Target, a RidA family protein from Pseudomonadota: MGKRRSIDVEGFSHGANPIPAASRVGNIVMTGGVSGLDPATQTIPPDAAEQCRLMFANLRRILEAAGTSPDDVVKVTVWIRNQKVREVINPQWLAMFPNAASRPARHTLLNENLAGSLLIQCDAMAVITAG

Starting nanobody (VHH): QVQLVESGGGLVQAGGSLRLSCAASGSTYRFNEMGWYRQAPGKQRELVATINYDGSTNYADSVKGRFTISRDNAKNTVYLQMNSLKPEDTAVYYCRHELAGMDGADFYWGQGTQVTVSS

Predicted complex (target, then binder):
């Protein structure tokens, strides 16, 4: 339980880079970069709302593979290529975190230099509080 | 390792046509965006055209209506059909393939193929 474990998810790709989807030590889970990569096609749709939908779906799968769930998420950092992309976040955010009294912290930041076709990307930290 | 090989360049008279090809070898990767860029002497490299995996395209204004980008996903190959060529299209043409990922993207570039359009 104390040793670091790499979390992999079938269908998720980092290209040629040797990067796990997340890392877990004890009750702490930290994801890597999470994008709107479609795991069935290994491509990124051009539409920002669709990228965002997939990004949140991918985040859920990573958390589940790590042995946790959205309920254990403490912080999500969201990166957007431009300010118009901000508008696609809240529909997915509210769907994943519907309880206003129990949402993770969020920091949304502009990054015009997101890699390639990415319009949006996130990472998350979770802390597992139950055995 | 991934290598991109352009072909189809050469010397052509103004008003003529060329078809460029760029094939990826050494990989079974499925590439996201593929594209063509060009660099004329003394100028910066500029975008010519891109095509997404779903077939949607984008073109520089200077080539719209004259150039057509297409791709063959089974062969990991992108094509540029260049019609109504003008002397100002003279440049080295480079292909680029995007390998998309969760963390970021890797880009692969060809070494370039010369296109020369004579008046």
């Amino acid at each position: 339980m104390g040793k670091r474990r790499s979390i992999d998810v079938e269908g998720f790709s980092h290209g040629a880079n040797p990067i796990p989807a997340a890392s877990r030590v004890g009750n702490i889970v930290m994801t890597g970069g999470v994008s709107g990569l479609d795991p069935a096609t290994q491509t990124i749709p051009p539409d920002a709302a669709e990228q965002c939908r997939l990004m949140f779906a991918n985040l859920r799968r990573i958390l589940e593979a790590a042995g946790t769930s959205p309920d254990d998420v403490v912080k999500v950092t969201v990166w957007i290529r431009n300010q118009k992309v901000r508008e696609v976040i809240n529909p997915q955010w509210l769907a994943m975190f519907p309880n206003a009294a129990s949402r993770p912290a969020r920091h949304t930041l502009l990054n015009e230099n997101l890699a390639g076709s990415l319009l949006i990307q996130c990472d998350a930290m979770a802390v597992i509080t139950a055995g | 390792q991934v290598q991109l090989v352009e072909s189809g360049g050469g010397l052509v008279q103004a008003g003529g046509s060329l078809r460029l090809s760029c094939a990826a070898s050494g990989s079974t990767y499925r590439f996201n965006e593929m594209g063509w860029y060009r660099q004329a002497p003394g100028k910066q490299r500029e975008l010519v055209a891109t095509i997404n995996y779903d077939g949607s395209t984008n073109y520089a204004d200077s080539v719209k209506g004259r150039f057509t980008i297409s791709r063959d996903n089974a062969k990991n190959t992108v094509y540029l059909q260049m019609n109504s060529l003008k002397p100002e299209d003279t440049a080295v043409y480079y292909c680029r393939h995007e390998l998309a990922g969760m963390d970021g993207a890797d880009f692969y570039w060809g070494q370039g193929t010369q296109v020369t359009v004579s008046s």

The site is mostly loops, including target residues Phe12 to Asn17, Thr41 to Pro46 and Ala115 to Leu118. The binder's CDR3 lays Met102 against target Phe12, His14, Val34 and Leu37, while its CDR1 meets the stretch around Thr43. Numbering runs sequentially along each chain, without an antibody scheme. Every structure and binding outcome here is computed, and none has been measured.

## Positions 30, 32 and 101

Problem: What do p.Arg30Thr, p.Asn32Tyr and p.Gly101Lys do to the starting binder?

Solution: The mutant is predicted to bind much more weakly. Binder Arg30 originally rests on target Thr41, Asn32 hydrogen-bonds to target Ile44 and Ser117, and the Gly101 backbone bonds to target Ser35. No reliable pose emerges afterwards, so the cause stays open.

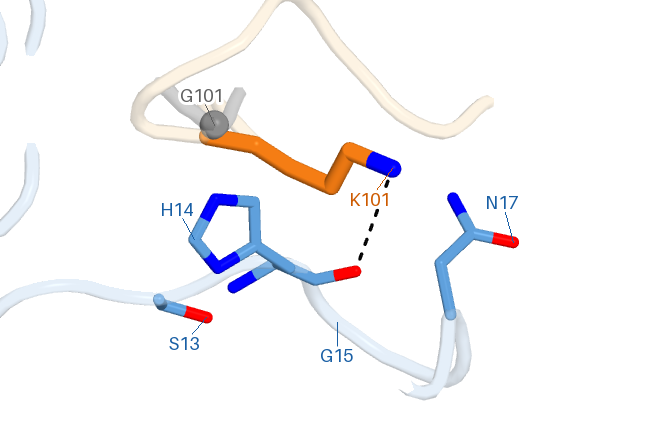
Here p.Gly101Lys appears with Ser13, His14, Gly15 and Asn17, the old side chain gray, the new one orange and the target blue. Here and below, any dashes link polar atoms that lie close in one sampled model; the discussion ignores those that don't recur across predictions.

## Positions 99 and 108

Problem: How do p.Leu99Phe and p.Tyr108Met fare?

Solution: Predicted binding is far weaker. Binder Leu99 sits on target Gly15, while Tyr108 only grazes target Ala16. A rigid ring at 99 might crowd that loop, but the mutant's placement is too uncertain to tell.

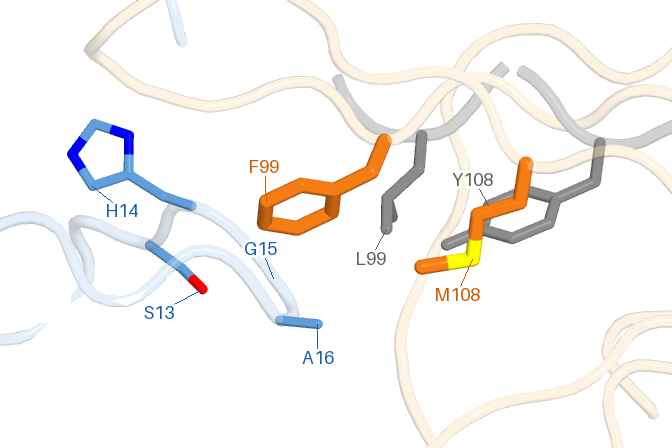
The changes p.Leu99Phe and p.Tyr108Met near target Ser13 to Ala16.

## Positions 32 and 54

Problem: What follows from p.Asn32Phe with p.Asp54Met?

Solution: This pair is expected to bind much more weakly, with no dependable pose. Phenylalanine cannot reproduce the side-chain hydrogen bonding of binder Asn32, a plausible cost, although Asp54, at the edge of target Pro46, changes too.

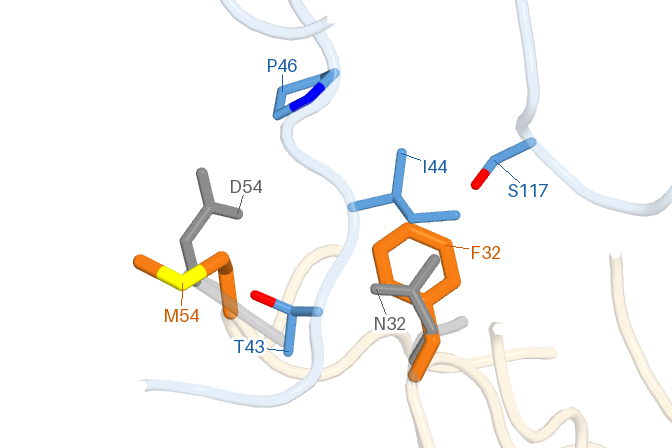
The changes p.Asn32Phe and p.Asp54Met with target Thr43, Ile44, Pro46 and Ser117.

## Position 101

Problem: What does p.Gly101Phe do alone?

Solution: It is predicted to bind more tightly and becomes the best design so far. Glycine offers only a backbone bond to target Ser35, whereas the ring covers target Ser13, His14 and Gly15. Binder Met102 takes over the Ser35 bond, and the added burial seems to outweigh the loss of two backbone bonds to target Gln121.

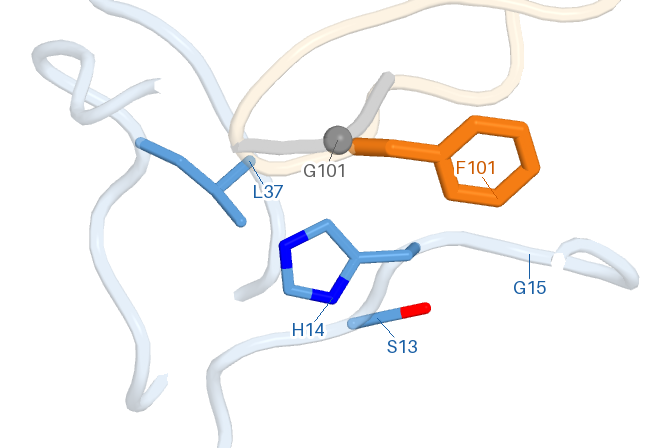
The change p.Gly101Phe beside target Ser13, His14, Gly15 and Leu37.

## Positions 52 and 104

Problem: With Phe101 in place, what do p.Asn52Phe and p.Gly104Ser bring?

Solution: Tighter binding is predicted, and both are carried forward. In CDR2, Asn52 only brushes target Pro46, but phenylalanine lies against Pro45, Pro46 and Ser117. Proline rings make good partners for aromatics, which may explain the gain despite binder Asn32 losing its bond to target Ser117. Position 104 stays peripheral.

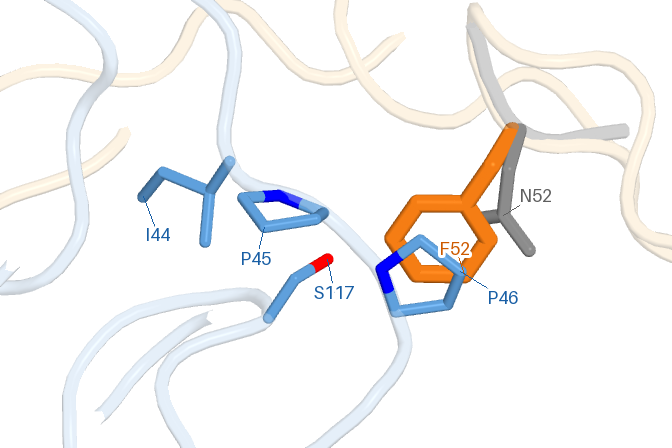
The change p.Asn52Phe with target Ile44, Pro45, Pro46 and Ser117.

## Positions 30, 33 and 106

Problem: How does the binder respond to p.Arg30Asn, p.Glu33Lys and p.Asp106Glu?

Solution: The trio is predicted to bind more tightly, making it the best design so far. Binder Asn30 keeps arginine's hydrogen bond to the target Thr41 backbone but gives up its packing. Lys33 and Glu106 merely skim target Ser117 and Ala16, respectively. These contacts do not explain the gain.

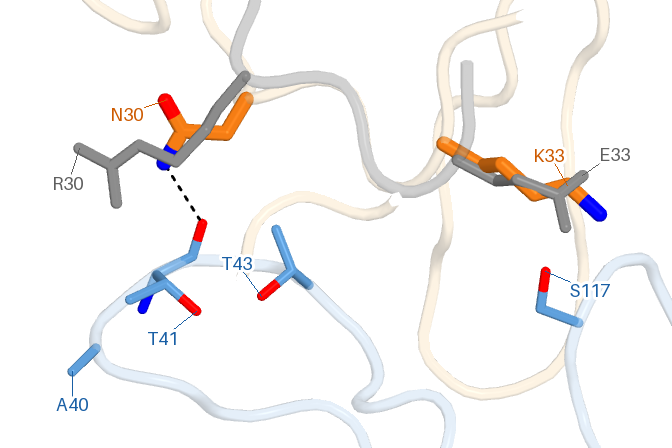
The changes p.Arg30Asn and p.Glu33Lys near target Thr41, Thr43 and Ser117.

## Positions 32 and 101

Problem: What happens with p.Asn32Asp and p.Phe101Trp?

Solution: The mutant is predicted to bind more weakly. Binder Asp32 keeps asparagine's contacts and adds a bond to target Ser117, while Trp101 keeps phenylalanine's and reaches target Gln42. Extra contacts evidently guarantee nothing, and burying a charge or fitting a larger ring may carry a cost.

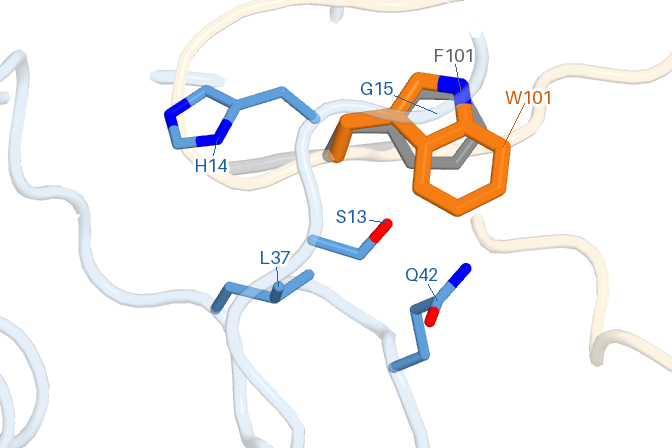
The change p.Phe101Trp with target Ser13 to Gly15, Leu37 and Gln42.

## Positions 101 and 103

Problem: Where do p.Phe101Pro and p.Asp103Glu lead?

Solution: They lead to much weaker predicted binding. Binder Pro101 still meets target His14 and Gly15 but loses Ser13, and the longer Glu103 trades target Gly33 for Ile19. A smaller packing surface, a constrained backbone or the relocated acid could each contribute.

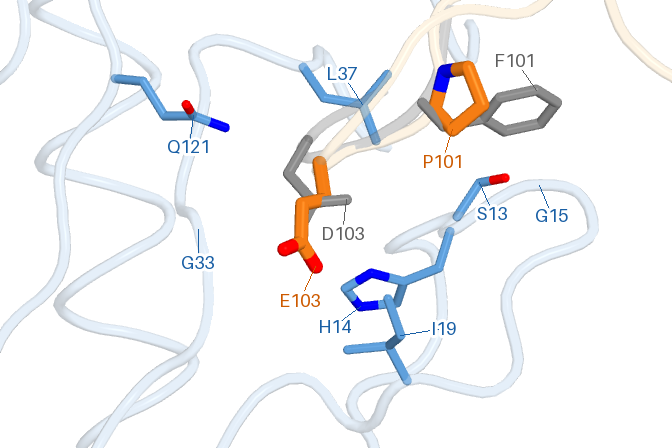
The changes p.Phe101Pro and p.Asp103Glu amid target Ser13 to Gly15, Ile19 and Gly33.

## Positions 32 and 52

Problem: What is the effect of p.Asn32His plus p.Phe52Ile?

Solution: The pair is modelled as binding far more weakly and cannot be placed with confidence. Histidine may not fit where binder Asn32 bonds to the target Ile44 backbone, and branched isoleucine lacks the flat face that Phe52 presents to target Pro46.

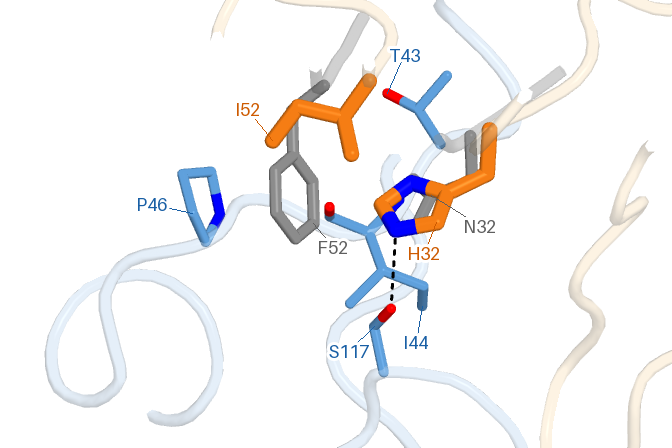
The changes p.Asn32His and p.Phe52Ile with target Thr43, Ile44, Pro46 and Ser117.

## Positions 29, 30 and 107

Problem: How do p.Tyr29Ile, p.Asn30Lys and p.Phe107Tyr perform together?

Solution: Predicted binding weakens sharply, and the pose is unresolved. In the best design so far, Tyr29 hydrogen-bonds to target Ser13, Asn30 bonds to target Thr41, and Phe107 covers target Gly116. With all three disturbed, none can be singled out.

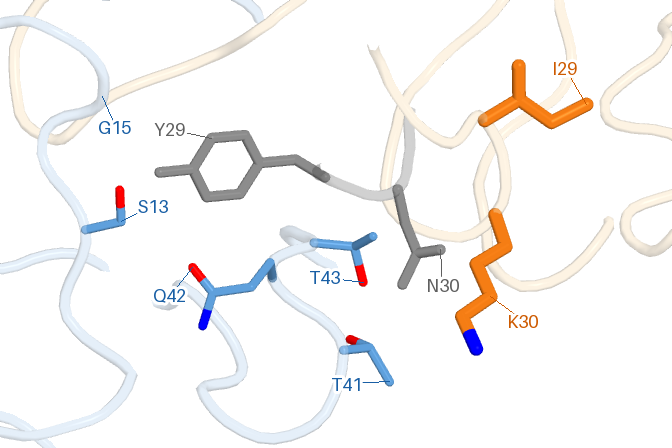
The changes p.Tyr29Ile and p.Asn30Lys, overlaid on the earlier pose, near target Ser13, Thr41 and Gln42.

## Positions 32 and 56

Problem: What comes of p.Asn32Leu and p.Ser56Pro?

Solution: Much weaker binding is expected. Leucine resembles asparagine in size but has no polar tip, and binder Leu32 leaves target Thr43 and Ile44 for Ala16. Pro56 loses serine's faint touch on target Pro46. Binder Ala100 also leaves target Ile44, suggesting wider disruption.

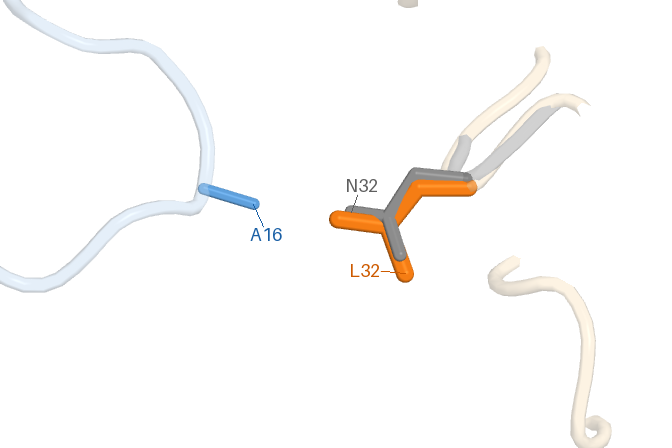
The change p.Asn32Leu by target Ala16, with the old binder overlaid on the new pose.

## Positions 98, 101 and 106

Problem: What do p.Glu98Ser, p.Phe101Thr and p.Glu106Met do to CDR3?

Solution: The mutant is predicted to bind far more weakly, and its position is uncertain. Serine is probably too short to preserve the two hydrogen bonds from binder Glu98 to target Ser117, and threonine offers less surface than Phe101. Glu106 has little contact to lose.

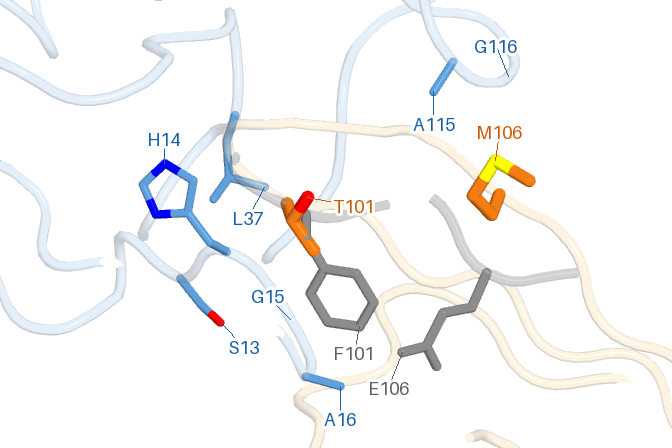
The changes p.Phe101Thr and p.Glu106Met near target Ser13 to Ala16, Ala115 and Gly116.

## Position 29

Problem: What is the result of p.Tyr29Phe?

Solution: Removing one hydroxyl weakens predicted binding greatly. Binder Tyr29 bonds to target Ser13 and rests against Ser13 and Gln42, but phenylalanine holds no lasting contact. The hydroxyl appears to anchor the whole ring.

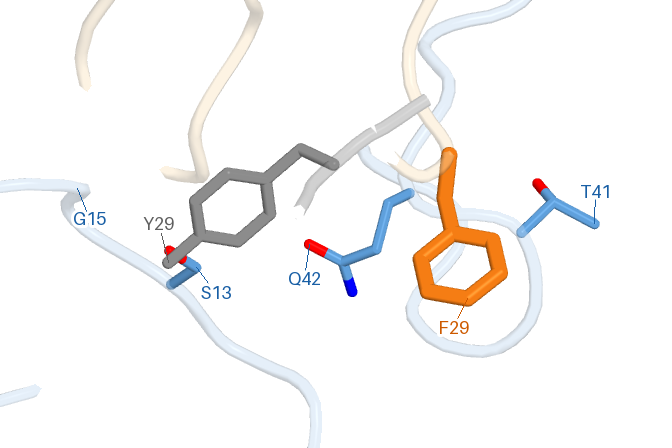
The change p.Tyr29Phe with target Ser13, Gly15, Thr41 and Gln42.

## Positions 32 and 53

Problem: How do p.Asn32Ser and p.Tyr53Gly turn out?

Solution: This mutant is expected to bind much more weakly. Binder Ser32 loses the bond to target Ile44, and Gly53 loses tyrosine's packing on target Thr41 and Thr43. The binder shifts, with its Phe52 moving from target Pro46 to Arg81, so the original pair probably helps set the orientation.

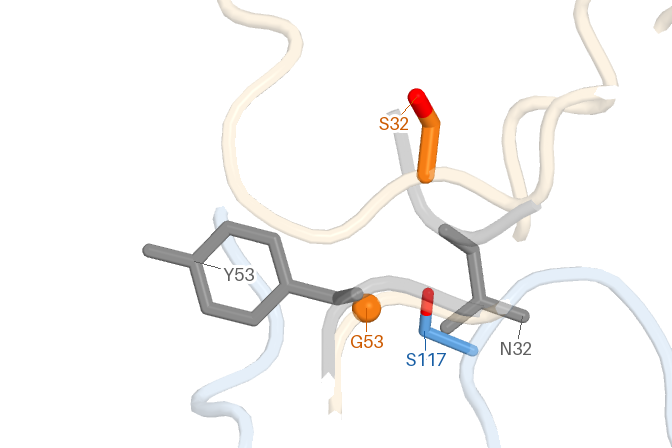
The changes p.Asn32Ser and p.Tyr53Gly near target Ser117, with the old binder overlaid on the new pose.

## Positions 29, 54 and 104

Problem: What about p.Tyr29Trp, p.Asp54Ser and p.Ser104Ala?

Solution: Predicted binding falls steeply, leaving no trustworthy pose. Tryptophan, like isoleucine and phenylalanine, lacks the hydroxyl of binder Tyr29. That is a likely factor, but Asp54, which now rests on target Pro46, and the peripheral Ser104 also change.

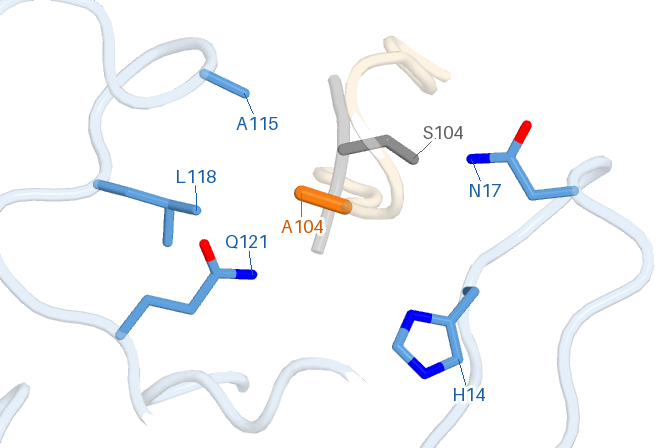
The change p.Ser104Ala among target His14, Asn17, Ala115, Leu118 and Gln121.

## Position 52

Problem: What does p.Phe52Asn, restoring the starting residue, do?

Solution: It is predicted to bind far more weakly. Binder Asn52 still meets target Pro46 but no longer packs against Ser117. This lone change shows that phenylalanine matters here, probably through its broad nonpolar face.

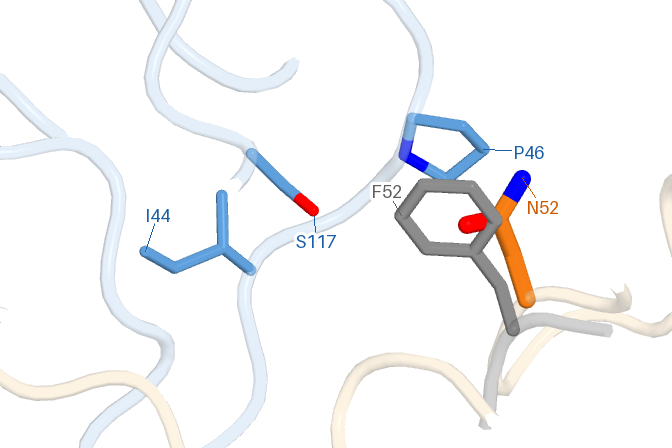
The change p.Phe52Asn with target Ile44, Pro46 and Ser117.

## What the target wants

The best design overall carries p.Arg30Asn, p.Glu33Lys, p.Asn52Phe, p.Gly101Phe, p.Gly104Ser and p.Asp106Glu. It has a confidently modelled interface and is predicted to bind far more tightly than the start.

Final nanobody: QVQLVESGGGLVQAGGSLRLSCAASGSTYNFNKMGWYRQAPGKQRELVATIFYDGSTNYADSVKGRFTISRDNAKNTVYLQMNSLKPEDTAVYYCRHELAFMDSAEFYWGQGTQVTVSS

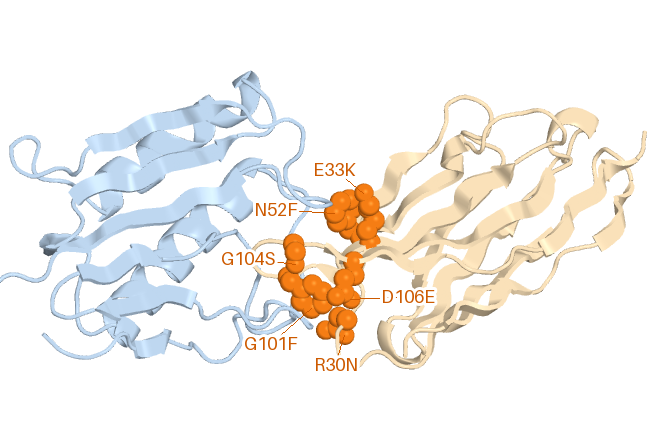
The final complex, with the target pale blue, the binder pale orange and side chains that differ from the start as orange spheres.

The predictions favor three binder aromatics, each supported by a single change: Phe101 over target Ser13 to Gly15, Phe52 against target Pro46 and Ser117, and Tyr29 with its hydroxyl available to target Ser13.

They also favor keeping the binder's small, neutral Asn32 at the target Ile44 backbone, Glu98 reaching target Ser117, and Tyr53 over target Thr41 and Thr43, although these are only tested alongside other changes. Binder Met102, never varied, supplies a flexible hydrophobic side chain to the patch around target Phe12, Val34 and Leu37.

The predictions argue against losing the hydroxyl at binder position 29, giving up phenylalanine at 52 or 101, and putting bulky or nonpolar residues at 32.